Target, a NadR/Ttd14 AAA domain-containing protein from Flavobacteriales: MAKKAYYILTGPPSSGKTALINYFQHLGYTCFDEMARAIIKENKKNNINCFPWNNIKEFSHQVFLRSVDLFVAEPSNSLCFLDRSIVDLIAYLDLAKIKRNPLYVKTIKDISYNKKVFFLPFWDKIYLNDNERIETKQQALLIEKHLLLVYRELGFDLVVVPKLKLEKRADFILKEIQ

Starting binder, a 66-residue minibinder: MTALELLRLAYEVFVGEEFSEDTIRSIRDHQRTSLGRYSSEFAGLSDEEFDRVFDERLAAARRAAR

The predicted pose of the binder on its target:
Amino acid sequence: MAKKAYYILTGPPSSGKTALINYFQHLGYTCFDEMARAIIKENKKNNINCFPWNNIKEFSHQVFLRSVDLFVAEPSNSLCFLDRSIVDLIAYLDLAKIKRNPLYVKTIKDISYNKKVFFLPFWDKIYLNDNERIETKQQALLIEKHLLLVYRELGFDLVVVPKLKLEKRADFILKEIQ
Amino acid sequence: MTALELLRLAYEVFVGEEFSEDTIRSIRDHQRTSLGRYSSEFAGLSDEEFDRVFDERLAAARRAAR
Repeated sequence: MAKKAYYILTGPPSSGKTALINYFQHLGYTCFDEMARAIIKENKKNNINCFPWNNIKEFSHQVFLRSVDLFVAEPSNSLCFLDRSIVDLIAYLDLAKIKRNPLYVKTIKDISYNKKVFFLPFWDKIYLNDNERIETKQQALLIEKHLLLVYRELGFDLVVVPKLKLEKRADFILKEIQ
Repeated sequence: MTALELLRLAYEVFVGEEFSEDTIRSIRDHQRTSLGRYSSEFAGLSDEEFDRVFDERLAAARRAAR
């Protein structure tokens, strides 16, 4: 089976990840939005009472299954950027002290994620300019720590994206992919 | 990964834990759309036929796990 060029972008809150994903979409690249955000929106719309704050186990299974769904499609040689991955899901569950589901870890081995993962670090400038921030700096740094630990544990090659203007960050990533 | 492997993963999740009927329906509805697009096995099924197949296979998986 030919593998797809699925590159994960990950990082804590206040890292500029969302802006960068939107920029790649604007440039015409195939990007897949964060599954948790999409599922929360759908569940609210459809009156399904399953969210991270009230049923994290069921919610996690929805995120997992939706994330795997990407790999049912026919093989493609086009670049695809993923806004987080199943690895992020595991990191958030570890942070919440919830026992890992062995199926998640096993399934990652069967998925064609590129080993090169782009990590966007916490960025004080973005945090300070966010008038509606939810997480504290301490919470964001804790998330960052867990993301780094789990991605490394599972054998991914983390490439730190420098704290640059949006276009320069995109140029950095594209050069790393070539 | 094939459509059958994705369904099997879904059933393994459901067998391992109690799920609300709303959540099962949500996952089934999503998979009906995605599997119908990418799998010849499911491409010709009506929504009702897909749901019946999904529910029958889930019930069978639960029986096998007992």

The site is largely helical. The binder's first helix lies against the target's His61, Phe64, Leu65, Val68, Val72 and Leu103. A loop then passes the target's Glu58, and the second helix runs from Ile48 past Gln62, Arg66 and Asp69 to Ala73. Every structure and every change in binding described here is computed, and none is confirmed by measurement. Each mutant is compared with the parent sequence, meaning the best design so far.

The first mutant changes the binder's Glu17 to Lys and Arg25 to His. Glu17, in the loop, only grazes the target's Lys57 and His61, and Arg25, in the second helix, grazes Ile48. Relative to the parent sequence, the pair is predicted to be detrimental to binding. Lys17 lies against the target's Lys57, His25 makes no lasting contact, and several nonpolar contacts shift elsewhere. Repulsion between the lysines is a plausible cause, though neither edit is tested alone.

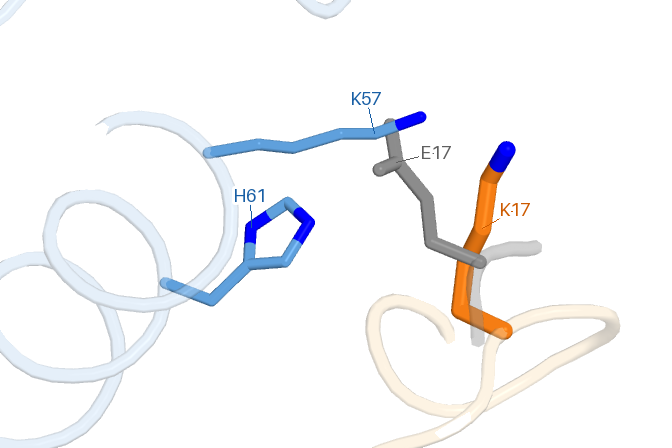
Glu17 to Lys near the target's Lys57 and His61, with the old side chain gray, the new one orange and target residues blue. Each close-up shows one of several predicted models, with close polar atoms joined by dashes; the text follows the consensus of the predictions, so the two can differ.

The next edit is Ile27 to Lys, in the second helix, where the isoleucine rests on the target's Gln62 and Leu65. Benchmarked against the parent sequence, this mutant ranks far lower for predicted binding. No reliable bound arrangement emerges. A charged, flexible chain is probably a poor cover for the nonpolar Leu65.

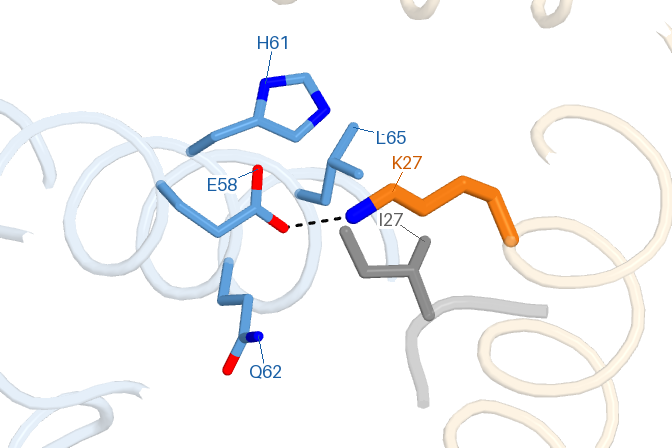
Ile27 to Lys, with the target's Glu58, His61, Gln62 and Leu65.

The binder's Leu9, in the first helix, sits against the target's Leu103. Once Leu9 to Tyr is introduced, the modelled interaction weakens sharply. The complex cannot be placed with confidence, so it is only an inference that the rigid ring is too bulky here.

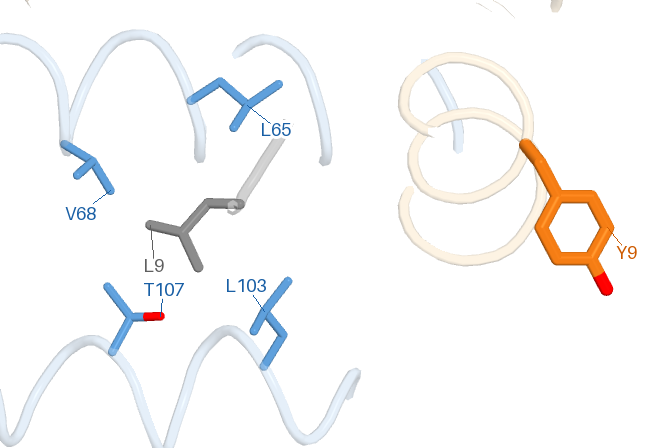
Leu9 to Tyr, laid onto the parent's pose, with the target's Leu65, Val68, Leu103 and Thr107.

Glu17 to Asp shortens the loop residue that brushes the target's Lys57 and His61 while keeping its charge. In predicted binding, the advantage goes to the parent sequence. Asp17 forms a salt bridge with Lys57 and a hydrogen bond to His61, so the contacts do not explain the loss.

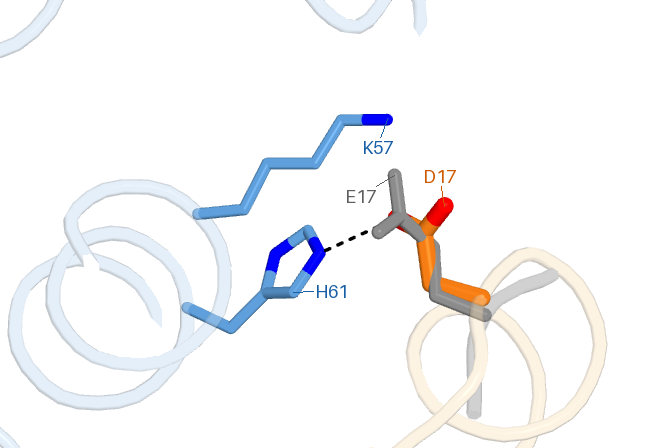
Glu17 to Asp, with the target's Lys57 and His61.

Further along the loop, Phe19 to Val removes a ring that lies on the target's Glu58 and His61. The binder carrying this edit is predicted to outperform the parent sequence. Val19 touches only Glu58. A smaller side chain may let the loop settle more comfortably, although the contacts alone do not show why. The edit is carried forward.

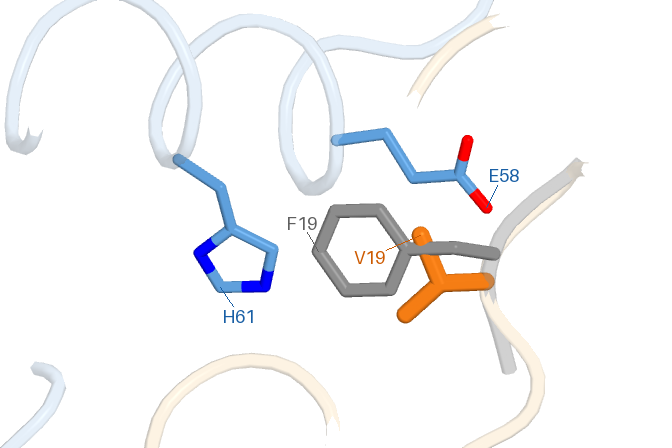
Phe19 to Val, with the target's Glu58 and His61.

The next mutant combines Val15 to Gly with His30 to Trp. The binder's Val15 has no persistent target contact, while His30, in the second helix, hydrogen bonds to the target's Arg66 and Asp69. Together the edits greatly lower predicted affinity. No dependable complex is modelled. Tryptophan may crowd a polar spot, or glycine may destabilize the first helix.

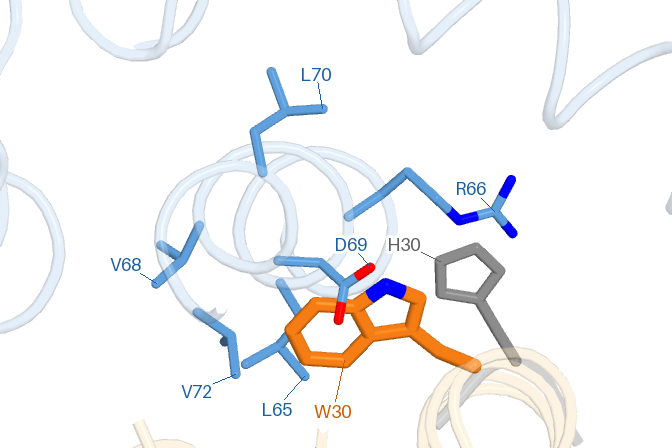
His30 to Trp, laid onto the parent's pose, with the target's Leu65, Arg66, Val68, Asp69, Leu70 and Val72.

Val15 to Gly is also paired with Tyr38 to Arg, which replaces a second-helix ring resting on the target's Ala73. The combination is predicted to be highly detrimental to binding. Again the docking is unresolved. Arginine may suit that small nonpolar surface poorly, but the glycine shared with the previous mutant could account for both results.

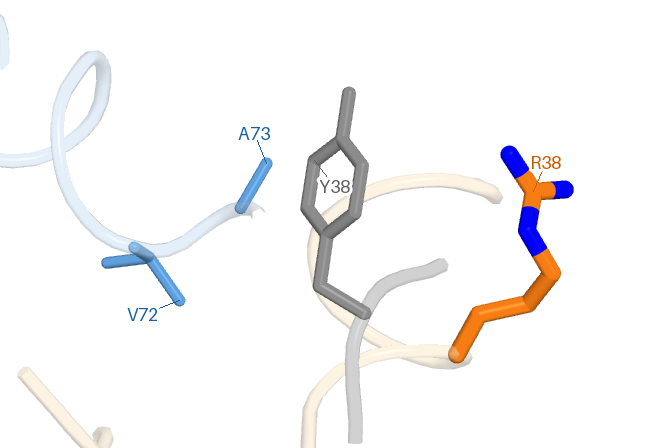
Tyr38 to Arg, laid onto the parent's pose, with the target's Val72 and Ala73.

Leu6 to Val trims a first-helix side chain that spans the target's Val68, Asp69 and Val72. This mutant ranks far below the parent sequence for computed binding. It has no trustworthy bound position. With the rest of the helix unchanged, valine may leave the nonpolar face underfilled.

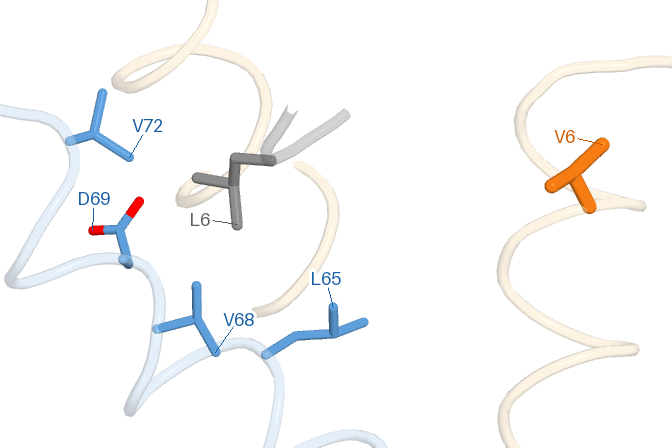
Leu6 to Val, laid onto the parent's pose, with the target's Leu65, Val68, Asp69 and Val72.

Leu6 to Tyr with Ala10 to Met enlarges both that leucine and the alanine one turn along, which touches the target's Leu65. With these edits, the predicted interaction becomes much weaker. Tyr6 keeps the leucine's contacts, reaches Leu65 and hydrogen bonds to its backbone, and Met10 also lies on Leu65. Two large side chains converging there may cause crowding, but neither can be singled out.

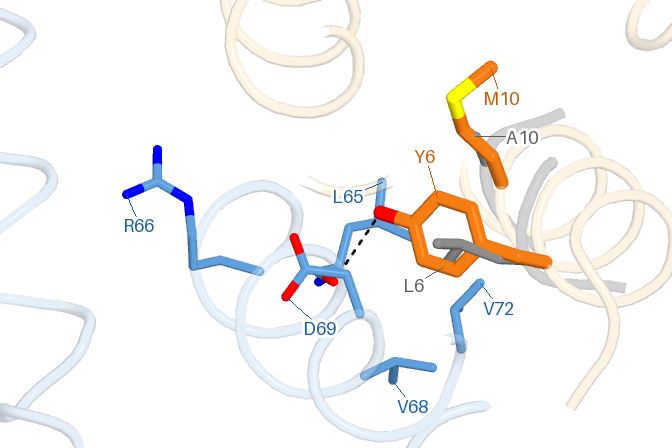
Leu6 to Tyr and Ala10 to Met, with the target's Leu65, Arg66, Val68, Asp69 and Val72.

Asp22 to Val alters the start of the second helix, where the aspartate leans on the target's Ile48. The parent sequence has the advantage in modelled binding. Val22 still touches Ile48, so the contacts offer no explanation. Aspartate often stabilizes the first turn of a helix, which valine would do poorly.

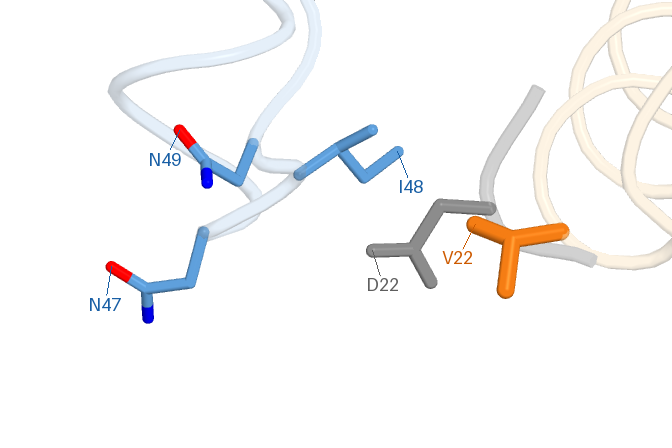
Asp22 to Val, with the target's Asn47, Ile48 and Asn49.

Glu17 to Met comes next. In the current parent sequence, Glu17 makes a salt bridge with the target's Lys57 and a hydrogen bond to His61. The mutant is predicted to underperform that parent by a wide margin. Met17 lies against His61 but makes neither polar interaction, suggesting that length cannot substitute for the carboxylate.

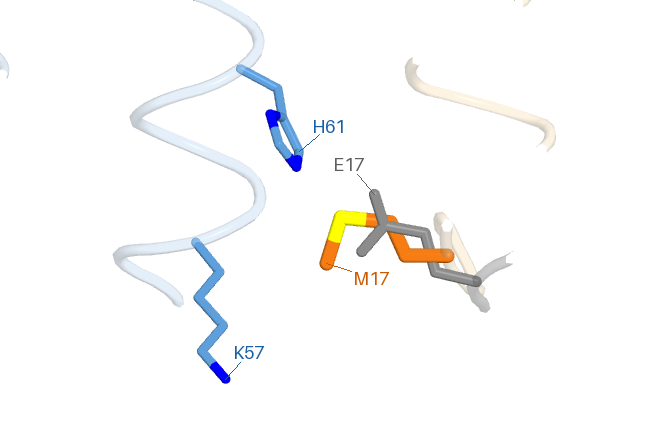
Glu17 to Met, with the target's Lys57 and His61.

Leu6 to Val is now combined with Val13 to Ile, both in the first helix. Leu6 covers the target's Val68, Asp69 and Val72, and Val13 meets His61 and Phe64. The pair raises predicted affinity. Val6 retains Val68 and Val72, while Ile13 adds Leu65 and Leu103 to its position's contacts. Elsewhere, the binder's Gln31 gains a hydrogen bond to the target's Asp69. Since Val6 alone fares so badly in the same parent, Ile13 appears to compensate, perhaps by filling out the nonpolar face. Whether Val6 itself helps is unknown. Both edits are carried forward.

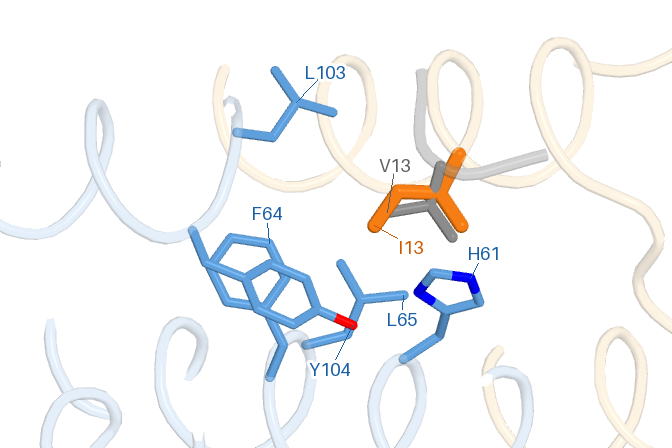
Val13 to Ile, with the target's His61, Phe64, Leu65, Leu103 and Tyr104.

Ser34 to Arg and Gly36 to Lys both fall in the second helix. Ser34 hydrogen bonds to the target's Asp69, and Gly36 makes no regular contact. Relative to the parent sequence, the pair is expected to be beneficial for binding. Arg34 lies along Asp69 and Leu70 and hydrogen bonds to the backbone of both, while Lys36 stays clear of the target. The binder's Glu17 also gains a hydrogen bond to the target's Asn101. Arginine's reach may help, as may replacing a helical glycine, and the two effects cannot be separated. Both edits are kept.

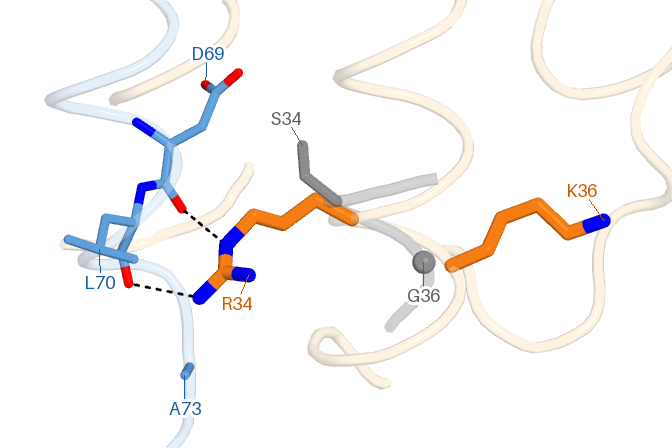
Ser34 to Arg and Gly36 to Lys, with the target's Asp69, Leu70 and Ala73.

Gln31 to Leu replaces a second-helix side chain that touches and hydrogen bonds to the target's Asp69. The mutant ranks about equally with the parent sequence for predicted binding. Leu31 keeps the contact without the hydrogen bond, and the binder's Arg34 forms a salt bridge with Asp69, possibly offsetting that and a few other lost contacts. Gln31 stays.

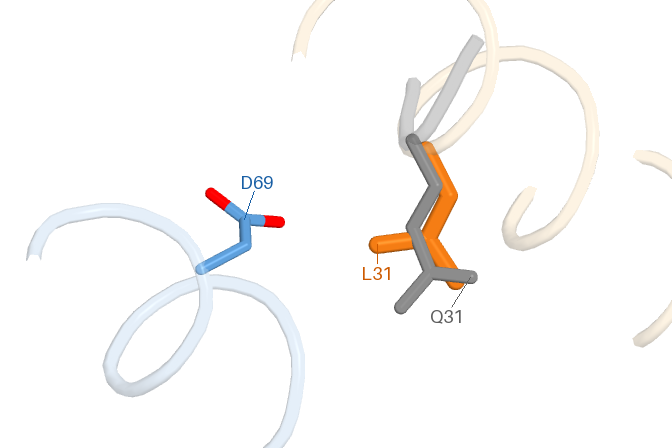
Gln31 to Leu, with the target's Asp69.

Glu17 to Leu with Asp22 to Leu removes two acids from the binder. Glu17 now touches the target's His61 and hydrogen bonds to Asn101, and Asp22 rests on Ile48. Once both edits are introduced, the computed interaction weakens greatly. Leu17 keeps only His61, and Leu22 scarcely reaches Ile48. This agrees with the earlier single nonpolar replacements at both positions, so each may contribute.

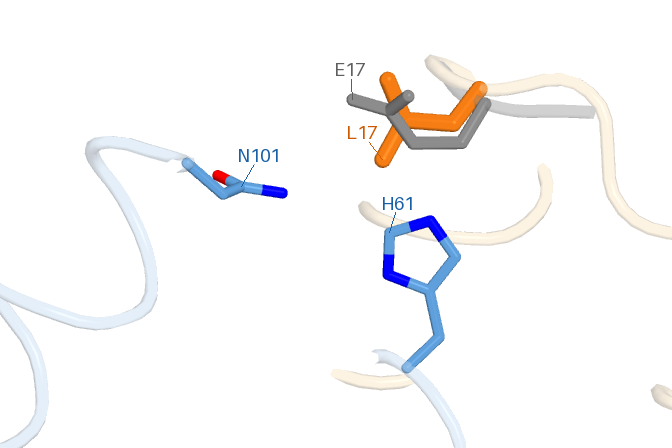
Glu17 to Leu, with the target's His61 and Asn101.

Glu17 to Ser with Glu18 to Ala shortens two loop residues, the first contacting the target's His61 and Asn101 and the second just skimming Glu58. Predicted binding favors the parent sequence. Ser17 hydrogen bonds to His61 but loses Asn101, and Ala18 remains marginal. Position 17 may need glutamate's length and charge together, though a cost from Ala18 cannot be excluded.

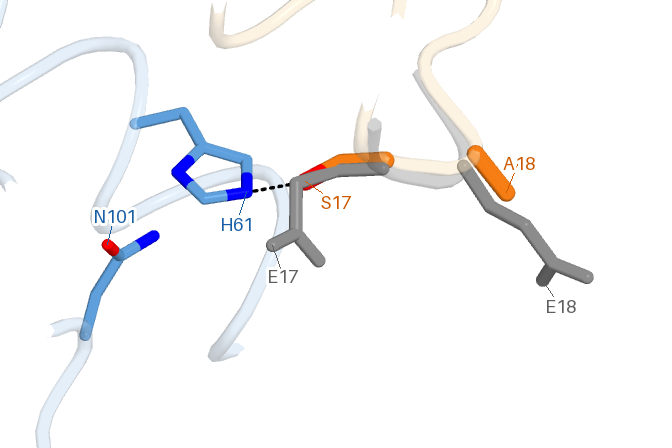
Glu17 to Ser and Glu18 to Ala, with the target's His61 and Asn101.

The best design carries Leu6 to Val, Val13 to Ile, Phe19 to Val, Ser34 to Arg and Gly36 to Lys. Its interface is modelled with confidence, and its predicted binding is far better than that of the start.

Final binder: MTALEVLRLAYEIFVGEEVSEDTIRSIRDHQRTRLKRYSSEFAGLSDEEFDRVFDERLAAARRAAR

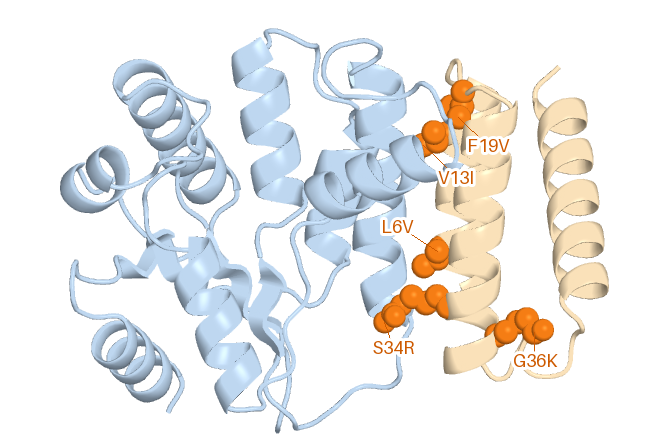
The final complex, with the target pale blue, the binder pale orange and side chains that differ from the start as orange spheres.

The predictions favor closely fitted aliphatic side chains over the target's nonpolar surface of Phe64, Leu65, Val68, Val72 and Leu103. On the binder, that means Leu9, Ala10, Ile13 and Ile27, with Val6 favored only alongside Ile13. They disfavor tyrosine at 9, lysine at 27 and enlarging 6 and 10 together.

Around that core, the models favor glutamate at binder position 17, within reach of the target's Lys57, His61 and Asn101, and every mutant replacing it ranks lower. They prefer valine to phenylalanine at 19 and aspartate to a nonpolar residue at 22. The binder's Ser20 and Thr23 hydrogen bond to the target's Glu58, though neither is varied. The target's Asp69 draws hydrogen bonds from the binder's His30, Gln31 and Arg34, with leucine tolerated at 31 and Arg34 favored together with Lys36. Glycine at 15, tryptophan at 30 and arginine at 38 appear only in pairs predicted to bind far worse, so each is suspect but none is individually ruled out.